# A nanobody at the strand edge of an OmpA family protein

Start with a serine. It lies on an exposed strand of our target, an OmpA family protein from Ferrimonas sediminum, and offers its backbone to a nanobody's CDR3 loop. Every structure and binding effect we discuss is computed, not measured.

Here is the target: MAILKEVAQRLKHNPRAIAVTGHTDDRGSASYNQQLGLARADSASRALAEMGVDESKLDSSSAGESQPWKSNDSSEGRAANRRVEIRRD

And here is the starting nanobody, our first lead: EVQLVESGGGLVQPGGSLRLSCAASGFTISDYTLAWFRQAPGKEREGVSGINLRLGFTYYADSVKGRFTISSDNAKNTVYLQMNSLRPEDTAVYYCARLQPGYSRGLRAKLYDYWGKGTLVTVSS

Modelled complex:
């Protein structure tokens, strides 16, 4: 929450697009995980908009399970993969 | 074949209202995000508003927030843009477009894979 508020403050004046990408672990089907990643990205984008980020700059997408950050073989790795990435374009 | 057909454009005085329609065929709008874009003469096409019908939310460019409302009638497979408090700077050709499936929202034109031919809105005295 506090980290997202800081990100929103820095992004309010950003003239470029902001890519919000949702990620999952590898449990469940690929199509299910694609939709779950989208929901995560949308929740983050909605929060950024509520904190003052111009919605015209927010692109929400999903990588599903396809871009793991850590190994999916452990519960800790799977938890790390359940994430949202926010990048300036 | 996917088609998007805009209608409802016309001439309106500043402060007036207009409702645009986007009739979709070849797909069911309830599974997609659709959006309105506009392009004024000599300017780049810009995003106006979008509606994600699968997840049930709307979003707007700051320049139209509070004045424009995007909505849908799923039974008619149609999306609408209600435009109130119109200003001369809203004059443009308005386009309906469908967002590519890997995204749930966005107002950059490159994210959209199908486009209508547009309907002209002129706001002038």
């Amino acid at each position: 929450m506090a980290i997202l508020k800081e990100v929103a403050q820095r992004l309010k004046h950003n003239p470029r697009a902001i890519a919000v990408t949702g990620h999952t672990d590898d449990r469940g089907s690929a199509s299910y995980n694609q939709q779950l990643g989208l929901a995560r990205a949308d929740s983050a984008s909605r929060a950024l908009a509520e904190m003052g980020v111009d919605e015209s700059k927010l692109d929400s997408s999903s990588a599903g399970e396809s871009q793991p950050w850590k190994s999916n073989d452990s519960s800790e790795g799977r938890a790390a993969n359940r994430r949202v990435e926010i990048r300036r374009d | 074949e996917v088609q998007l057909v805009e209608s409802g454009g016309g001439l309106v005085q500043p402060g007036g209202s207009l409702r645009l329609s986007c009739a979709a065929s070849g797909f069911t709008i309830s599974d997609y995000t659709l959006a309105w874009f506009r392009q004024a003469p000599g300017k780049e096409r810009e995003g106006v508003s979008g509606i994600n019908l699968r997840l049930g939310f709307t979003y707007y460019a700051d320049s139209v927030k509070g004045r424009f409302t995007i909505s849908s009638d799923n039974a008619k497979n149609t999306v609408y843009l209600q435009m109130n408090s119109l200003r001369p700077e809203d004059t443009a050709v308005y386009y309906c477009a469908r967002l590519q499936p890997g995204y749930s929202r966005g107002l950059r034109a490159k994210l959209y894979d199908y486009w209508g031919k547009g309907t002209l809105v002129t706001v002038s005295s």

Numbering runs sequentially along each chain, without an antibody scheme. That serine is the target's S60, flanked by D59 and S61, with a helix carrying L38 and D42 alongside.

## CDR3 along the strand

Judged against the current lead, the substitution S104T confers greatly diminished predicted binding. The binder's S104 hydrogen-bonds to the target's D42 and pairs backbones with S60. Threonine keeps a hydroxyl, yet the complex cannot be placed reliably, and the contacts don't tell us why.

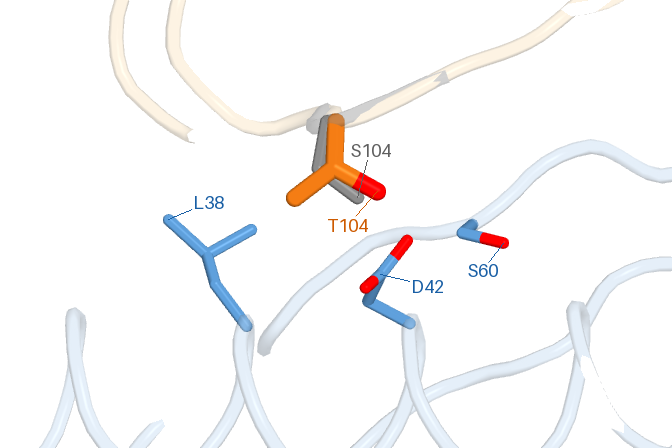
S104T near the target's L38, D42 and S60, with the old side chain gray, the new one orange and target residues blue. Here and below, any dashes link polar atoms that lie close in one sampled model; the discussion ignores those that don't recur across predictions.

The affinity predicted for S104A trails far behind the current lead's. Again no dependable complex emerges. Alanine gives up the bond to the target's D42 and offers little in exchange, which may be the cost.

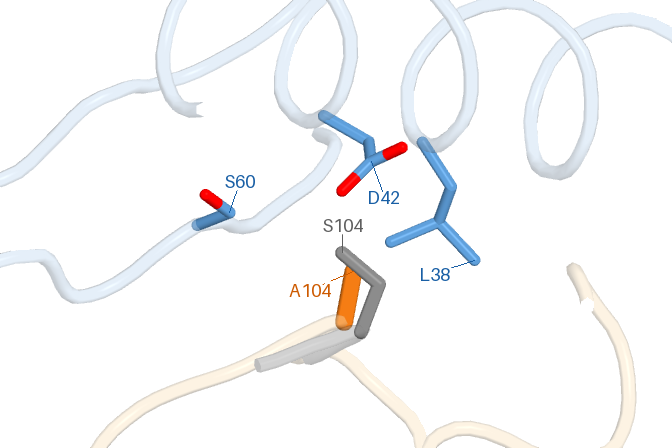
S104A near the target's L38, D42 and S60.

The L107V variant is built from the current lead, and is modelled as much the weaker binder. Leucine rests against the target's S56; with valine, the docking is uncertain. Perhaps branching so near the backbone suits this spot poorly.

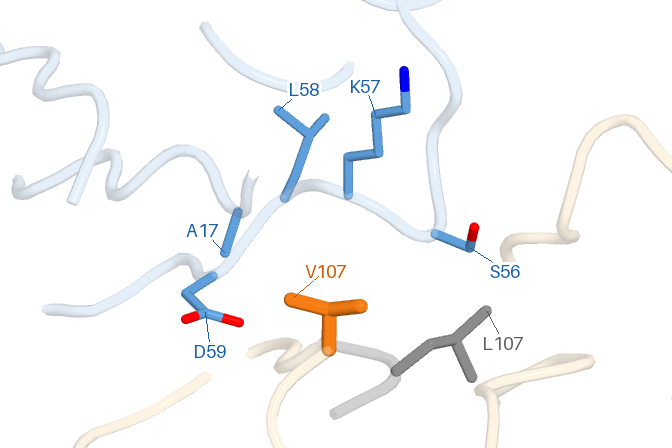
L107V beside the target's S56, K57 and D59.

Against the current lead, R105K confers diminished predicted binding. Arginine lies against the target's S45 and S60, pairs backbones with S60 and forms a salt bridge with E55. Lysine keeps much of this and hydrogen-bonds to S45, so the contacts hardly explain the loss; arginine's broader, flat tip may fit better.

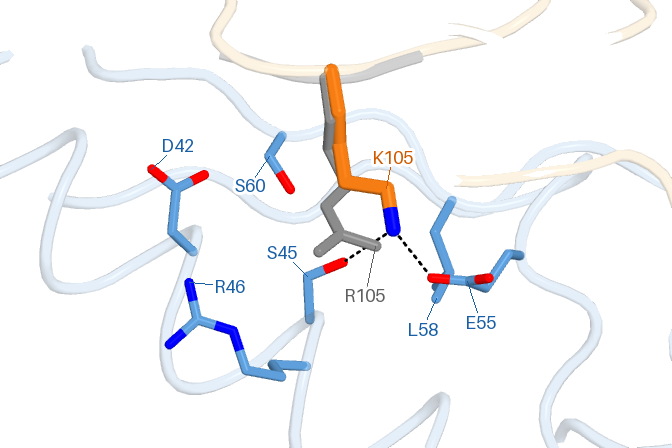
R105K among the target's S45, E55 and S60.

The computed affinity of G106Y falls far short of the current lead's. Glycine only grazes the target's L58 and D59, and tyrosine yields no trustworthy arrangement. There may be no room for a side chain.

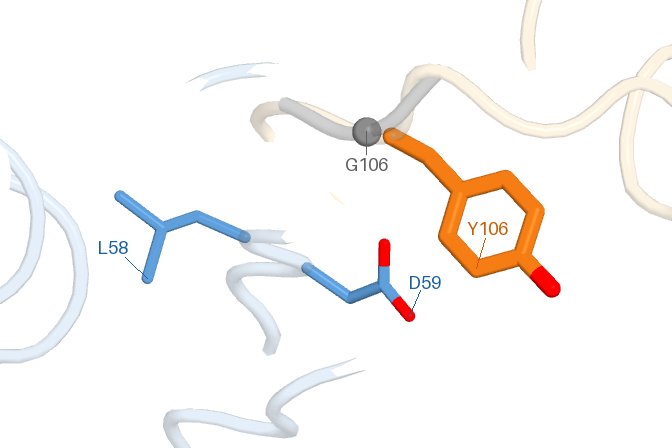
G106Y beside the target's L58 and D59.

## CDR2 and the flanks of CDR3

The next design combines R54K, Y59W and L107S, and is predicted to bind more strongly than the current lead. In CDR2, K54 gives up arginine's hydrogen bond to the target's Q35, while the larger ring of W59 extends from the target's E55 onto S56. In CDR3, S107 trades S56 for K57 and hydrogen-bonds to the target's D59 through both backbone and side chain.

Elsewhere, the binder's R105 gains contact with L58, and its Y60 loses a backbone bond to E55. A small hydroxyl plausibly suits the aspartate, but no substitution can take sole credit. We carry all three forward.

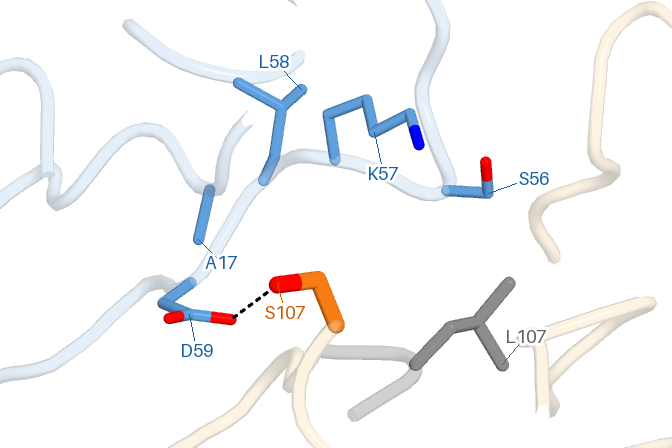
L107S beside the target's S56, K57 and D59.

Judged against this new lead, F57T, G102L and L111Y together confer sharply diminished predicted binding. Before, the binder's F57 leans on the target's D42, L111 on D59, and G102 skims L38 and the strand. Afterward we have no credible complex, and cannot apportion the blame.

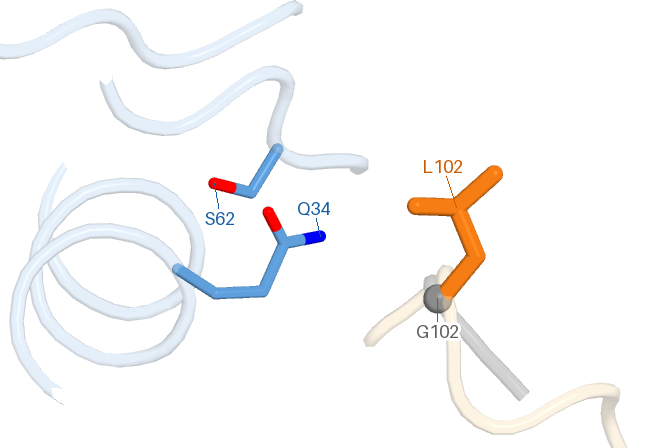
G102L near the target's Q34 and S62.

The affinity predicted for L55K exceeds that of the current lead. This CDR2 leucine scarcely reaches the target's D42, whereas lysine lies against L38 and D42 and forms a salt bridge with the latter. Its longer reach may be what helps.

The binder's Y60 regains its bond to E55 and S107 bonds to the backbone of K57, although F57 leaves D42 and R105 loses its salt bridge. This design becomes the lead.

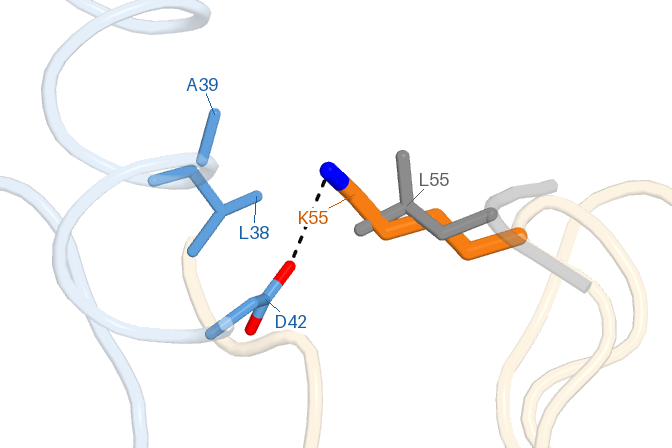
L55K near the target's L38 and D42.

## Between helix and strand

The S104I variant is built from the current lead, and is modelled as the stronger binder. Serine here touches the target's L38 and hydrogen-bonds to D42. Isoleucine sacrifices that bond, keeps the backbone pairing with S60, and nestles against L38, D42 and S60. It may fill a space that alanine and threonine cannot, though those were tried on an earlier lead.

Around it, the binder's G102 pairs backbones with the target's S62, R105 recovers its salt bridge, and Y60 lets go of E55. K55 exchanges its contacts with L38 and D42 for a backbone hydrogen bond to R46. We keep the isoleucine.

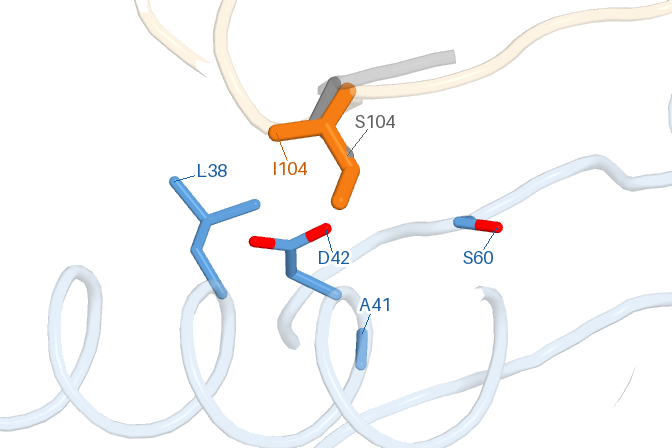
S104I among the target's L38, A41, D42 and S60.

Compared with the current lead, G106F, S107A and L111G jointly confer much poorer predicted binding. No reliable complex remains. The design puts a ring beside the target's L58, removes a hydroxyl that bonds to D59, and strips away a leucine that covers D59. Any of these could matter.

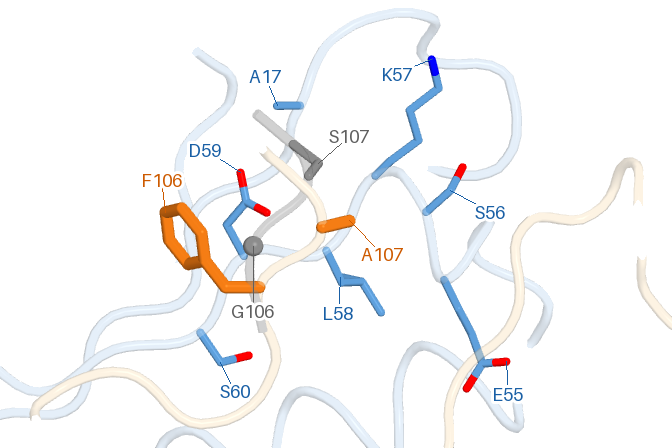
S107A and G106F along the target's K57, L58 and D59.

The computed affinity of K110S roughly equals that of the current lead, which stays. Neither side chain at this CDR3 position keeps lasting contact with the target, so presumably there is little to gain or lose.

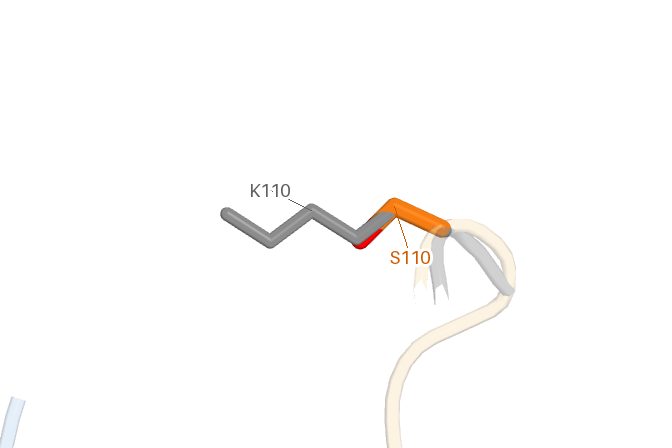
K110S, with no target residue close enough to draw.

The K55M variant, made from the current lead, is predicted to be neither appreciably stronger nor weaker. Methionine preserves the backbone bond to the target's R46 and touches D42, while the binder's F57 settles against R46. Positive charge therefore seems dispensable here in this background. The lead keeps its lysine.

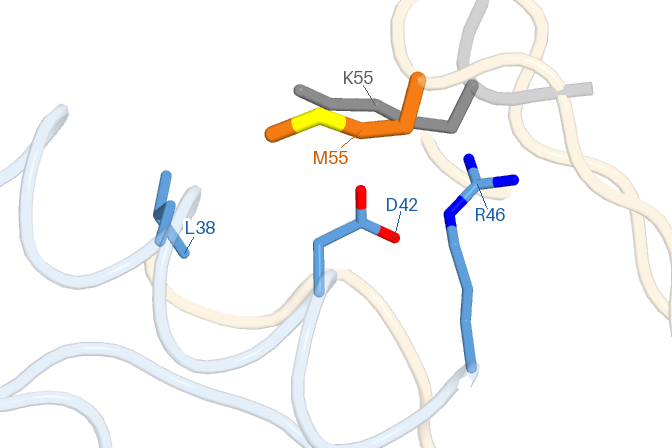
K55M near the target's L38, D42 and R46.

## Around the target's D59 and S62

Judged against the current lead, G106L confers far weaker predicted binding. Where glycine brushes the target's L58 and D59, leucine leaves the docking unresolved. So the difficulty apparently extends beyond aromatic rings.

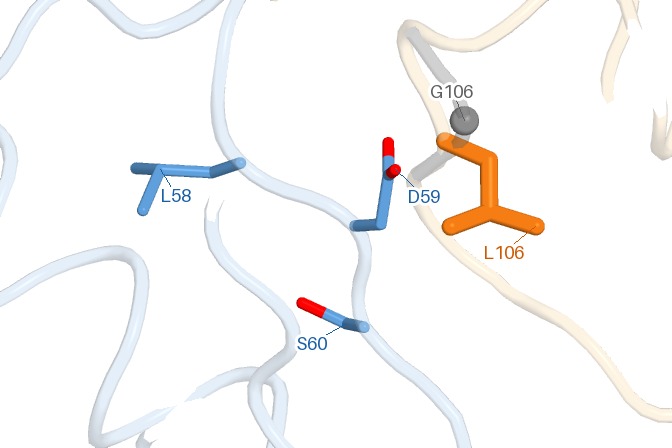
G106L beside the target's L58, D59 and S60.

The affinity predicted for L111K trails that of the current lead. You might expect lysine to pair with the target's D59, but it merely rests there, as leucine does. The binder's F57 gains contact with R46 and S107 pairs backbones with L58, yet R105 now sits close to the like-charged R46. That repulsion, or the loss of leucine's nonpolar bulk, may outweigh the gains.

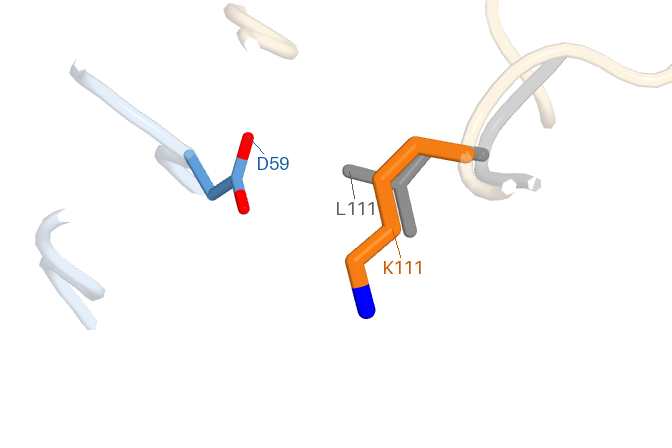
L111K beside the target's D59.

The G106P variant, built from the current lead, is modelled as by far the weaker binder. Proline too gives no convincing complex in place of glycine's light touch on the target's L58 and D59. Every replacement here fits the idea that the loop needs glycine's small size or backbone freedom.

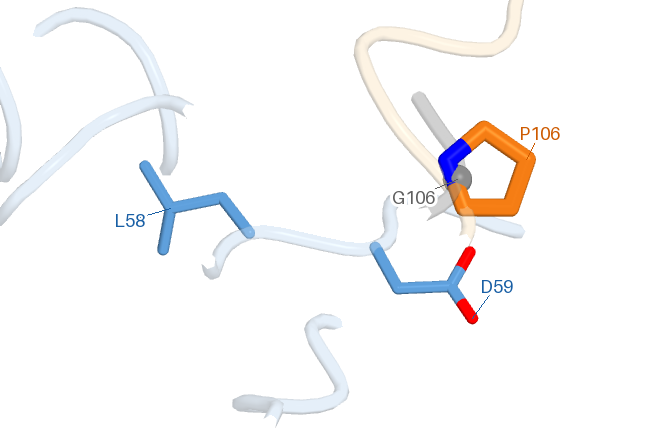
G106P beside the target's L58 and D59.

Relative to the current lead, Y103A confers greatly diminished predicted binding. Tyrosine spans the target's D59 and S61, while alanine reaches only S61, and the binder's R105 again ends up near the positive R46. The ring's broad cover of the strand is probably what is missed.

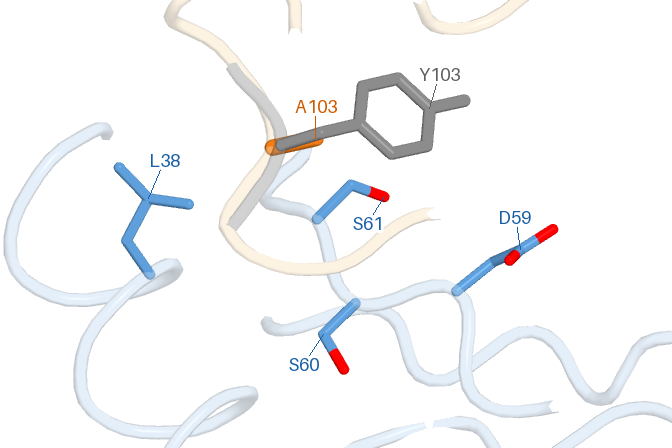
Y103A near the target's D59, S60 and S61.

The computed affinity of G102Y lies far below the current lead's. Glycine pairs backbones with the target's S62, and with tyrosine no secure docking is found. A ring may crowd the neighboring helix and prevent that close approach.

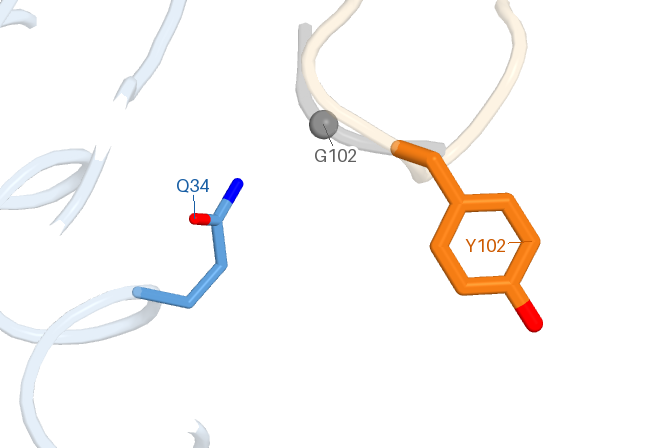
G102Y laid onto the earlier design's pose, near the target's Q34.

## The interface as a whole

Our best design carries R54K, L55K, Y59W, S104I and L107S. Its interface is confidently modelled, and its predicted binding is far better than the starting nanobody's.

Here is its sequence: EVQLVESGGGLVQPGGSLRLSCAASGFTISDYTLAWFRQAPGKEREGVSGINLKKGFTWYADSVKGRFTISSDNAKNTVYLQMNSLRPEDTAVYYCARLQPGYIRGSRAKLYDYWGKGTLVTVSS

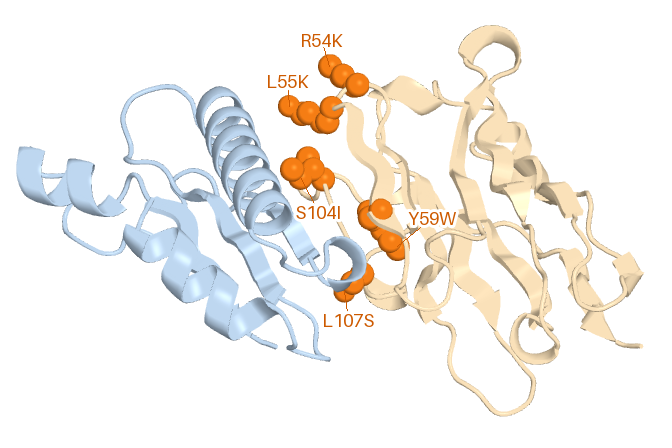
The whole final complex, with the target pale blue, the binder pale orange and side chains that differ from the start as orange spheres.

So what does this target want? The predictions favor a CDR3 that lies close along its strand, with binder positions 102, 104 and 105 pairing backbones with the target's S62 and S60. They favor glycine at 102 and 106, tyrosine at 103, isoleucine between helix and strand at 104, and arginine at 105 toward the target's E55.

The target's D59 is best served, among these models, by serine at 107, leucine at 111 and the untested R108, which forms salt bridges with both D59 and D89. In CDR2, lysine or methionine suits 55, and tryptophan at 59 covers the target's E55 and S56, though neither it nor S107 is tested alone.

The predictions argue against replacing either glycine, shrinking 103, using alanine or threonine at 104 or valine at 107, and putting lysine at 105 or 111. Here, a charge that merely looks complementary is no substitute for a close fit.